Mutations in a nanobody against a bacterial CoA-binding domain-containing protein

The target is a bacterial CoA-binding domain-containing protein.

Target sequence: MPDVITELLRSARTIAVVGLSTQPWKAAHSVPAAMQAAGFRIIPVHPSAEQILGEKAYRSLLDVPDKIDIVDVFRPEQEAPEIAEQAVRVGAGAVWLQLGLRSERAREIAEAGGLAYVEDHCIAVERASRRITLT

Starting nanobody, numbered sequentially rather than by an antibody scheme: EVQLVESGGRLVRTGGSLRLSCAASGDISSIYVVGWFRQAPGKEREVVAEISKKTGETWHADFVKGRFTISRDNAKNTVYLQMNSLKPEDTAVYYCAALLIGAGAFPSIHWGQGTQVTVSS

Predicted starting complex, target first:
């Protein structure tokens, strides 16, 4: 039986990245860039940038008009519960906290809203190690 | 595998100029951005300038703006750092770095061996 990460990465197409950095040497930029190179649609969420990775950036997850399969979080874990609430509100498929980030409260919010939940994993590492390709 | 070879670091006087070179070879198709970093004794390594492989777009740190210019020669797979109006505080080991992003791998940074720049008064 495939694990939740494998099922999620095989089915997802669109990833909204909360805290996508404009600085290419940071993981908060290079990880989303690697997912984009793998064929995922990346939607940046950033407080002030107009564009990142060639994509229009939005100031809030709530402003994203597109269907979101994964909300990928590069923000301090103290912000994760609010981001999970927003992910539930916009009908996202999952909340994903990057490596080093954990939040029991965000898990409770996401799961109560019917969303899949992942924490403390690098999405690019998990995709690459499972050899996931988009069909 | 990617190989990065820096050259051009040497002793120069305050106000002088120097050009560093970074030649890339091997599997260069995954290079996303090339940058110059520097590390002075007792300090952390810091980014000086960078250039996007795809677009050629450049960025320079504020502490070198107007003095340093990153550029490239695609025919030679070489990235340059032109350093003008050098100051003693520019004394450091300068490193070339490449961020690799490929469809089948996670991001990685490859570093050159470094080249010493020393600016005397």
């Amino acid at each position: 039986m495939p694990d939740v990460i494998t099922e999620l990465l095989r089915s997802a197409r669109t990833i909204a990245v909360v805290g996508l950095s404009t600085q290419p040497w940071k993981a908060a930029h290079s990880v989303p860039a690697a997912m984009q190179a793998a064929g995922f649609r990346i939607i940046p969420v950033h407080p002030s940038a107009e564009q990142i990775l060639g994509e229009k950036a939005y100031r809030s997850l709530l402003d994203v008009p597109d269907k979101i399969d994964i909300v990928d979080v590069f923000r301090p874990e103290q912000e994760a519960p609010e981001i999970a609430e927003q992910a539930v509100r916009v009908g996202a498929g999952a909340v994903w906290l990057q490596l080093g980030l954990r939040s029991e409260r965000a898990r409770e919010i996401a799961e109560a809203g019917g969303l899949a939940y992942v924490e403390d994993h690098c999405i690019a590492v998990e995709r690459a190690s499972r050899r996931i390709t988009l069909t | 595998e990617v190989q990065l070879v820096e050259s051009g670091g040497r002793l120069v006087r305050t106000g002088g100029s120097l050009r560093l070179s970074c030649a890339a070879s091997g599997d260069i198709s995954s290079i996303y951005v090339v940058g110059w970093f520097r590390q002075a004794p007792g300090k952390e390594r810091e980014v000086v300038a960078e250039i996007s492989k795809k677009t050629g777009e450049t960025w320079h740190a504020d502490f070198v703006k107007g003095r340093f210019t990153i550029s490239r020669d695609n025919a030679k797979n070489t990235v340059y750092l032109q350093m003008n109006s050098l100051k003693p505080e520019d004394t450091a080991v300068y490193y070339c770095a490449a961020l690799l992003i490929g469809a089948g791998a996670f991001p990685s940074i490859h570093w050159g061996q470094g080249t010493q720049v020393t600016v005397s008064s």

All structures here are computed, so every effect on binding is a prediction rather than a measurement.

Step 1. Problem: Pro107, in the binder's CDR3 loop, rests against Ser30 and Ala34 in a target helix. What does Pro107→Arg do? Solution: It is predicted to be very damaging, and the starting nanobody remains the working design. Arginine contacts target Ala27 and Ser30 and hydrogen-bonds to the latter, but leaves Ala34. One hydrogen bond probably cannot repay the cost of fitting a long, charged side chain against this largely nonpolar patch.

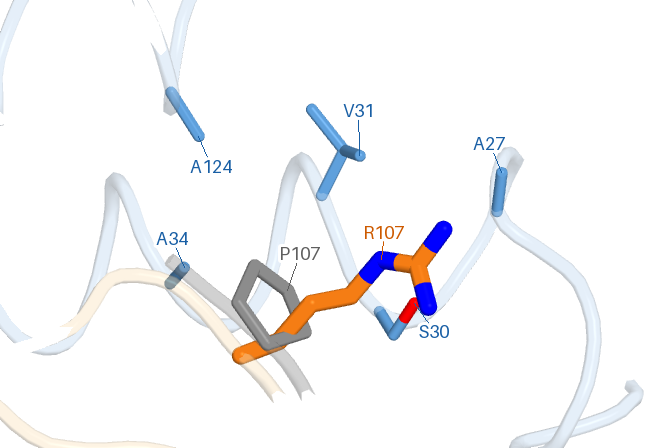
Pro107→Arg, with the old side chain in gray, the new one in orange, and target Ala27, Ser30, Val31, Ala34 and Ala124 in blue. Throughout, dashed lines are the polar contacts of just the one model drawn; the text follows the consensus of the predictions, so the two can differ.

Step 2. Problem: Val33 in CDR1 lies against Pro24 and Trp25 of a target loop. How does Val33→Ala fare? Solution: The variant scores far below the working design, so valine stays. It cannot be placed reliably on the target, which leaves its contacts unknown. Alanine may simply be too small to fill the space beside the two rings.

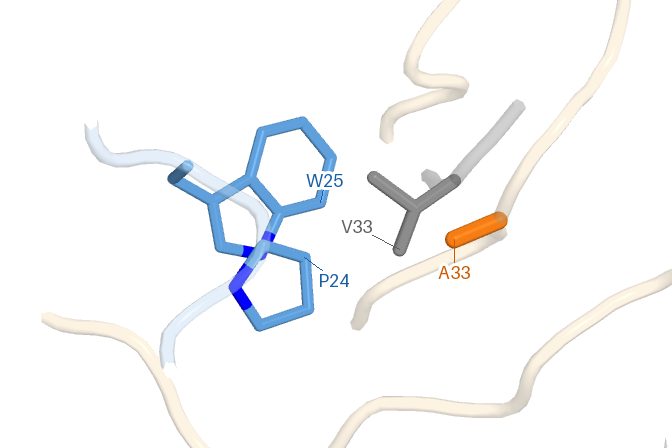
Val33→Ala beside target Pro24 and Trp25.

Step 3. Problem: Tyr32 in CDR1 hydrogen-bonds to target His29 and presses against both His29 and Ala33. What follows from Tyr32→Ile? Solution: The modelled interface deteriorates sharply, and tyrosine is kept. No dependable binding arrangement emerges. Isoleucine has neither a flat ring nor a hydroxyl, so it plausibly cannot reproduce the pairing with histidine.

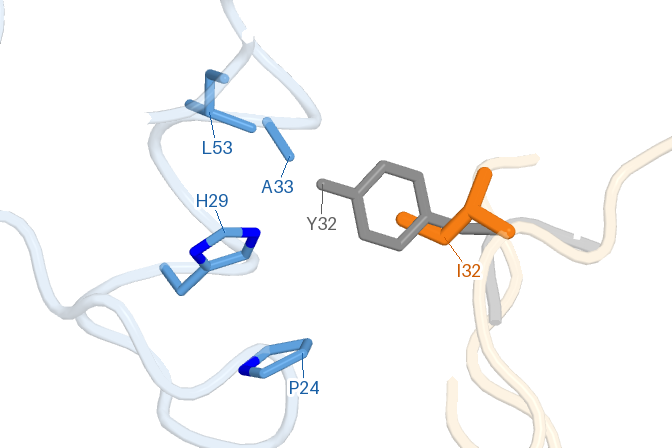
Tyr32→Ile with target Pro24, His29, Ala33 and Leu53.

Step 4. Problem: Pro107→Gln puts a neutral amide where the binder's proline meets target Ser30 and Ala34. What is the effect? Solution: The mutation is predicted to be very harmful and is dropped. How this variant sits on the target is uncertain. Since glutamine is uncharged, the trouble it shares with arginine may be a flexible, polar side chain in a spot suited to compact, nonpolar ones.

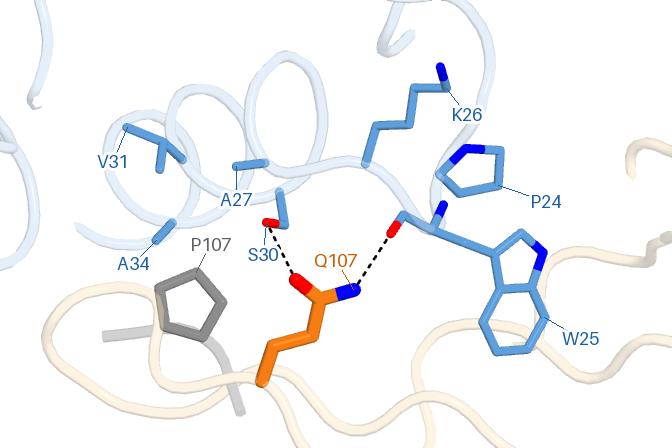
Pro107→Gln among target residues including Trp25, Ala27, Ser30, Val31 and Ala34.

Step 5. Problem: Leu99 in CDR3 touches target Pro24, Trp25 and Ser30. How does Leu99→Val compare? Solution: It is predicted to be tolerated, without a gain, so leucine remains. Valine reaches only Trp25, which now also meets the binder's framework Val47. Keeping that tryptophan covered may matter more than leucine's other contacts.

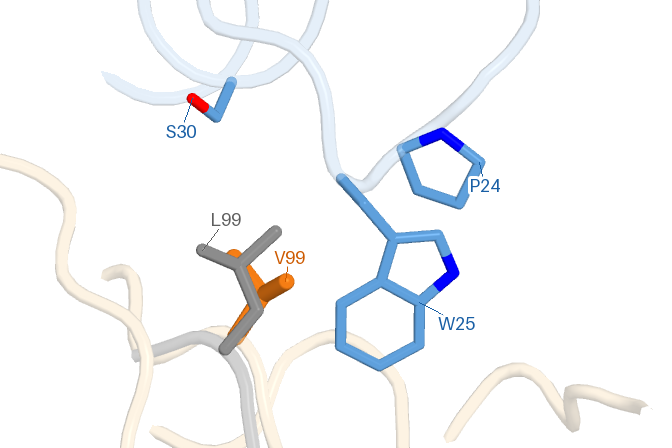
Leu99→Val next to target Pro24, Trp25 and Ser30.

Step 6. Problem: Tyr32→Arg replaces the CDR1 ring that meets target His29 and Ala33. How does the design respond? Solution: It scores far below the working design, which keeps Tyr32. Arginine only grazes target Ala33 and Ala37, and both the packing and the hydrogen bond with His29 disappear. A flexible hydrogen-bond donor is apparently no substitute for a well-placed phenol ring.

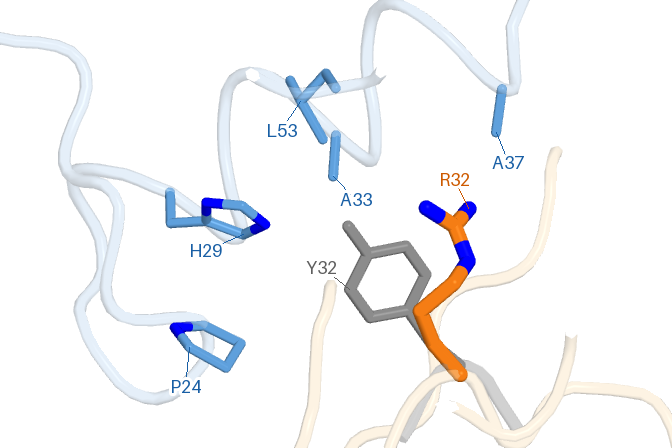
Tyr32→Arg with target Pro24, His29, Ala33, Ala37 and Leu53.

Step 7. Problem: Ser52 in CDR2 makes no consistent contact with the target. What does Ser52→Trp do? Solution: The modelled interface improves, and Trp52 joins the working design. Its indole lies against target Pro24 and His29. The large ring probably spans a gap that serine leaves open, adding buried surface on residues already held by binder Tyr32 and Val33.

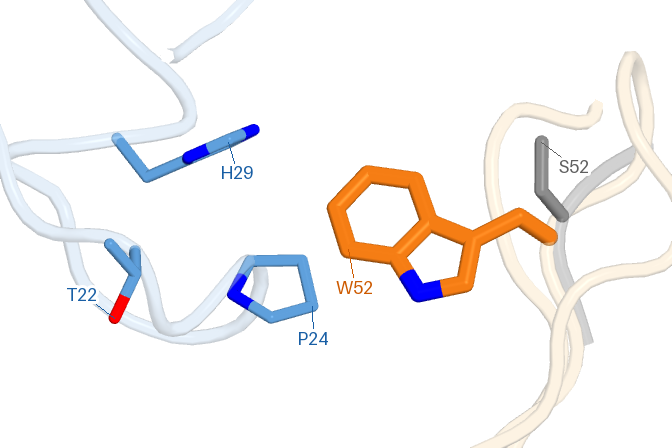
Ser52→Trp near target Thr22, Pro24 and His29.

Step 8. Problem: Binder Pro107 now touches target Val31 as well as Ser30 and Ala34. What comes of Pro107→Ile? Solution: The variant scores about level with the working design, and proline stays. Isoleucine meets the same residues; binder Ile101 gains target Ser30, while binder Phe106 loses target Ala124 and Val125. Set beside arginine and glutamine, this suggests that position 107 needs nonpolar packing more than proline's rigid backbone.

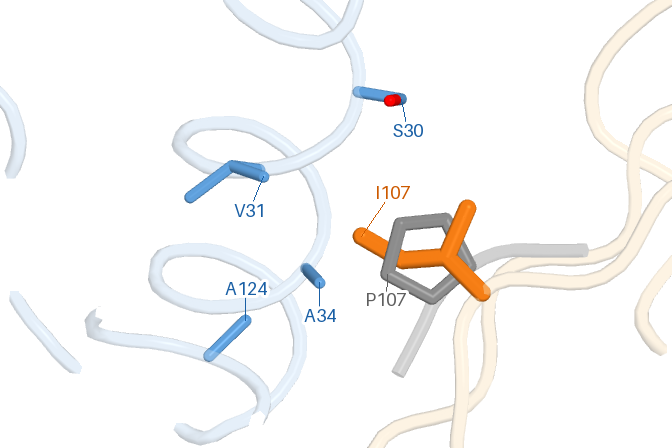
Pro107→Ile beside target Ser30, Val31, Ala34 and Ala124.

Step 9. Problem: Ala97, at the base of CDR3, sets its methyl group against target Trp25. What happens with Ala97→Ile? Solution: This is predicted to be highly damaging, so alanine is retained. Isoleucine still touches Trp25, but binder Ile109 no longer does. The added bulk likely crowds the pocket around the tryptophan and separates it from another part of the lining.

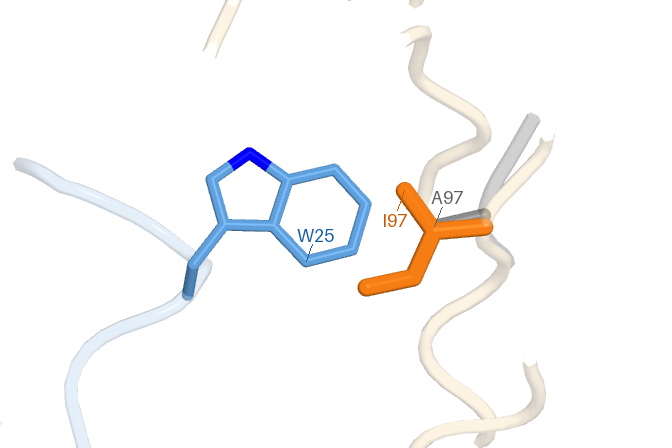
Ala97→Ile next to target Trp25.

Step 10. Problem: Val33→Ile adds one carbon to the CDR1 side chain that contacts target Pro24 and Trp25. How does it fare? Solution: The modelled interface deteriorates greatly, and valine remains. Isoleucine keeps both partners, yet binder Tyr32 and Trp52 stop packing against target His29, and binder Leu99 loses target Pro24. It seems to wedge its neighbors away. With alanine also scoring poorly, the space appears closely matched to valine.

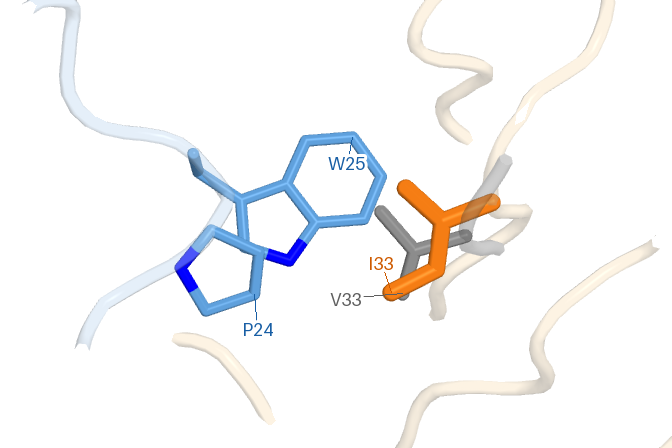
Val33→Ile with target Pro24 and Trp25.

Step 11. Problem: Trp52 in CDR2 covers target Pro24 and His29. What is the result of Trp52→Asn? Solution: The variant scores far below the working design, so tryptophan is kept. Asparagine has no lasting contact with the target, and binder Pro107 loses target Val31, although binder Ile101 gains target Ser30. Like serine, this small polar residue presumably lacks the reach and flat surface that the site rewards.

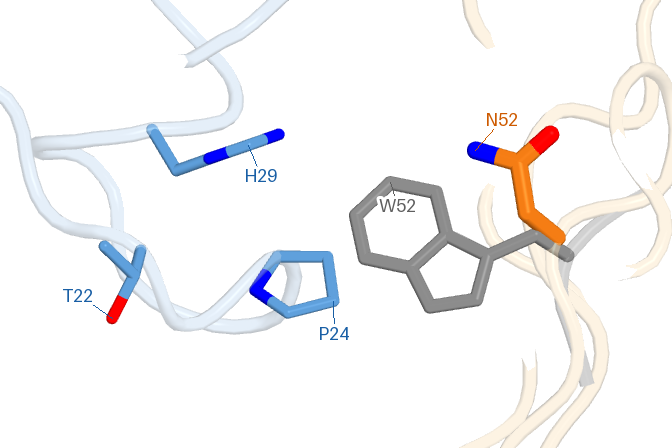
Trp52→Asn near target Thr22, Pro24 and His29.

Step 12. Problem: Binder Tyr32 packs against target His29 and Ala33 and hydrogen-bonds to the histidine. What does Tyr32→Thr, an exchange of hydroxyl-bearing residues, do? Solution: It is predicted to be severely harmful and is set aside. Threonine makes no steady contact, binder Trp52 loses target His29, and binder Phe106 loses target Ala124. The shorter side chain probably cannot deliver its hydroxyl, and the missing ring may unsettle the wider fit.

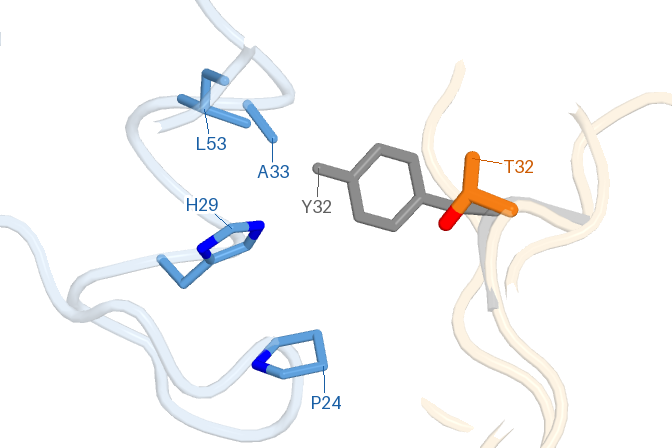
Tyr32→Thr with target Pro24, His29, Ala33 and Leu53.

Step 13. Problem: Binder Ala97 lines the pocket for target Trp25. How does Ala97→Thr compare? Solution: It scores below the working design, and alanine stays. Threonine touches Trp25, but binder Ile109 again loses that residue, and binder Pro107 loses target Val31. The penalty is milder than with the larger isoleucine, which fits crowding, though burying a hydroxyl could also contribute.

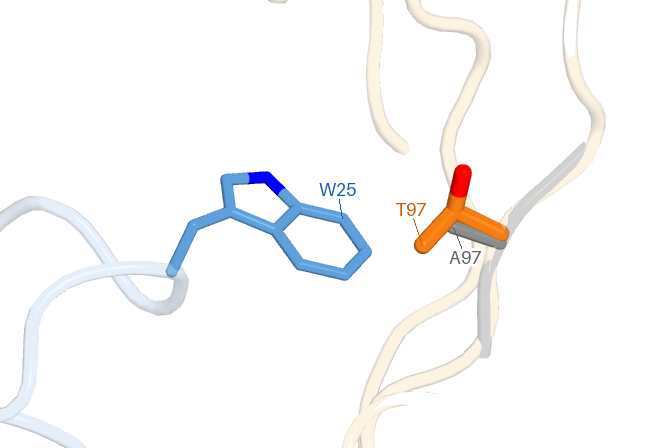
Ala97→Thr beside target Trp25.

Step 14. Problem: Ile28 in CDR1 has no regular partner on the target. What follows from Ile28→Thr? Solution: The mutation is predicted to be harmless but brings no advantage, so it is not carried forward. Threonine also stays clear of the target, while binder Ile101 picks up target Ser30. A side chain outside the interface can probably change polarity at little cost.

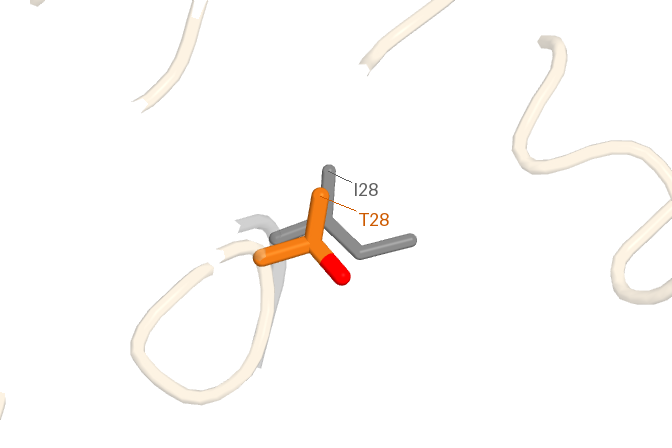
Ile28→Thr, with no target residue near enough to be drawn.

Step 15. Problem: Gly102 in CDR3 just brushes target Ala37. What is the effect of Gly102→Asp? Solution: The modelled interface holds roughly steady, and the working design keeps glycine. Aspartate finds no consistent partner, and binder Ile101 again gains target Ser30. The new charge likely faces solvent, where it neither helps nor hinders.

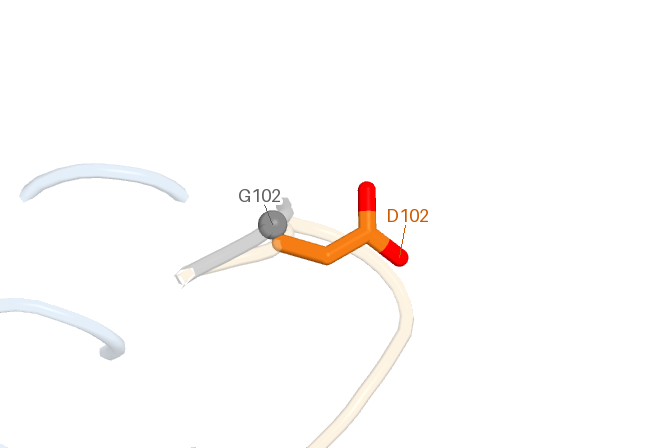
Gly102→Asp, with no target residue within drawing distance.

Step 16. Problem: Ile101 in CDR3 sits on target Ala33 and Ala34. How does the design respond to Ile101→Phe? Solution: It scores far below the working design, so isoleucine remains. Phenylalanine keeps both alanines and adds target Ala37, while binder Phe106 loses target Ala124. These contacts do not readily explain so large a drop, although the bulkier ring may disturb how CDR3 settles against the helices.

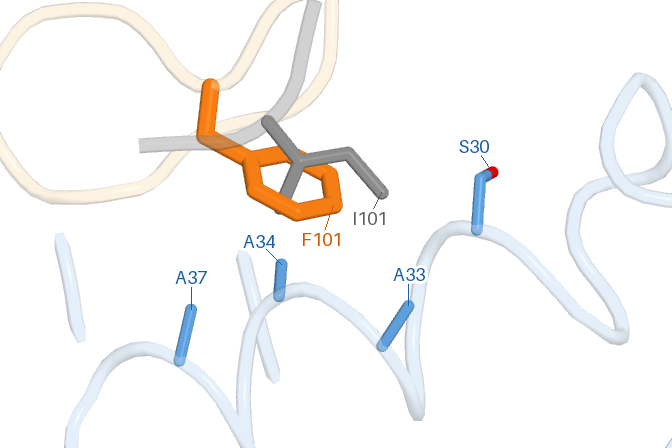
Ile101→Phe alongside target Ser30, Ala33, Ala34 and Ala37.

Step 17. Problem: Phe106 in CDR3 leans on Ala124 and Val125 in a second target helix. What does Phe106→Pro do? Solution: It is predicted to be advantageous, and Pro106 enters the working design. Proline keeps both partners and adds target Ala128. Its compact ring may sit closer to these small side chains and, next to binder Pro107, stiffen the loop. Binder Ile101 also gains target Ser30, but that contact appears in earlier steps without an overall benefit.

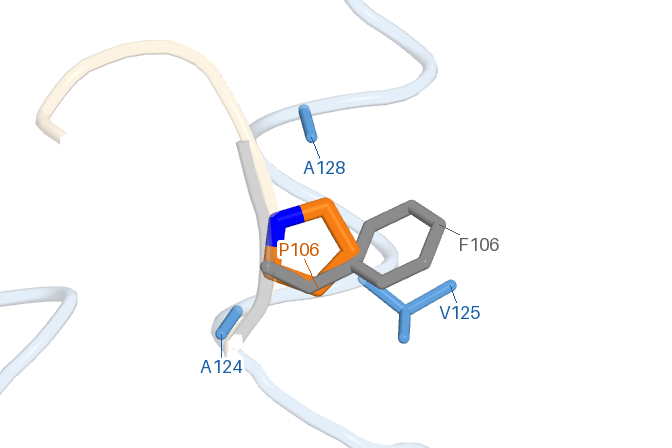
Phe106→Pro beside target Ala124, Val125 and Ala128.

Step 18. Problem: Tyr32→Trp enlarges the CDR1 aromatic that contacts target Ala33 and both packs against and hydrogen-bonds to target His29. How does it fare? Solution: The modelled interface deteriorates, and tyrosine stays. Tryptophan retains target Ala33 but loses both interactions with His29. The drop is smaller than with isoleucine, arginine or threonine in earlier working designs, suggesting that an aromatic ring does part of the job, while engaging His29 takes tyrosine's shape and hydroxyl.

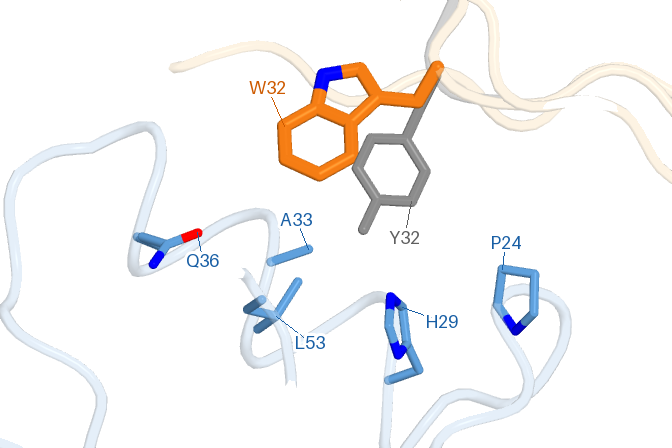
Tyr32→Trp with target Pro24, His29, Ala33, Gln36 and Leu53.

The best design overall carries Ser52→Trp and Phe106→Pro. It scores far above the starting nanobody, and its interface is predicted with confidence.

Final sequence: EVQLVESGGRLVRTGGSLRLSCAASGDISSIYVVGWFRQAPGKEREVVAEIWKKTGETWHADFVKGRFTISRDNAKNTVYLQMNSLKPEDTAVYYCAALLIGAGAPPSIHWGQGTQVTVSS

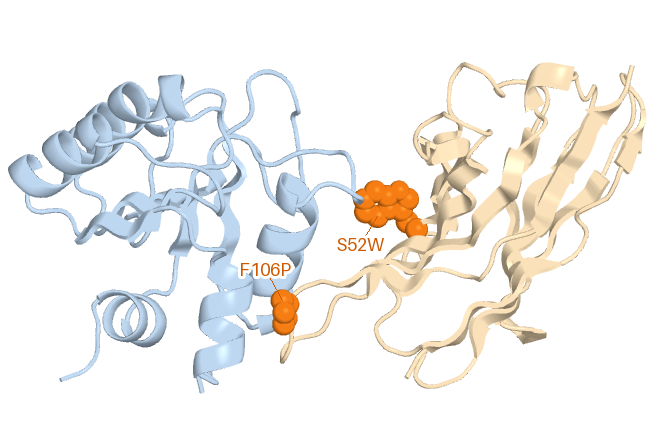
The whole final complex, with the target in pale blue, the binder in pale orange, and the side chains from Ser52→Trp and Phe106→Pro as orange spheres.

The predictions favor a binder that encloses target Trp25 in a snug, mostly nonpolar pocket. Binder Val33, Phe37, Glu50, Ala97, Leu99 and Ile109 form its lining, with Glu50 adding a hydrogen bond. Size appears critical at two positions: 33 favors valine over both a smaller and a larger residue, and 97 favors alanine over branched replacements. Position 99 accepts leucine or valine. Phe37, Glu50 and Ile109 are not varied, so their roles rest on modelled contacts alone.

Around target His29, the predictions favor two binder aromatics: a tyrosine at 32 that packs and hydrogen-bonds, and a tryptophan at 52 that also covers target Pro24. Along the target's alanine-rich helices, they favor compact nonpolar side chains in CDR3, with isoleucine at 101, proline at 106, and proline or isoleucine at 107. The backbone of binder Ala103 adds a hydrogen bond to target Arg127, while peripheral binder positions 28 and 102 accept the polar residues tried.

The changes to avoid, by these predictions, are long polar side chains at binder position 107, short polar ones at 52, replacement of Tyr32, any resizing of Val33, and extra bulk at 97 or 101. Added size seems to pay where there is a gap to fill, but where the fit is already close, a larger residue can keep its own contacts while costing its neighbors theirs.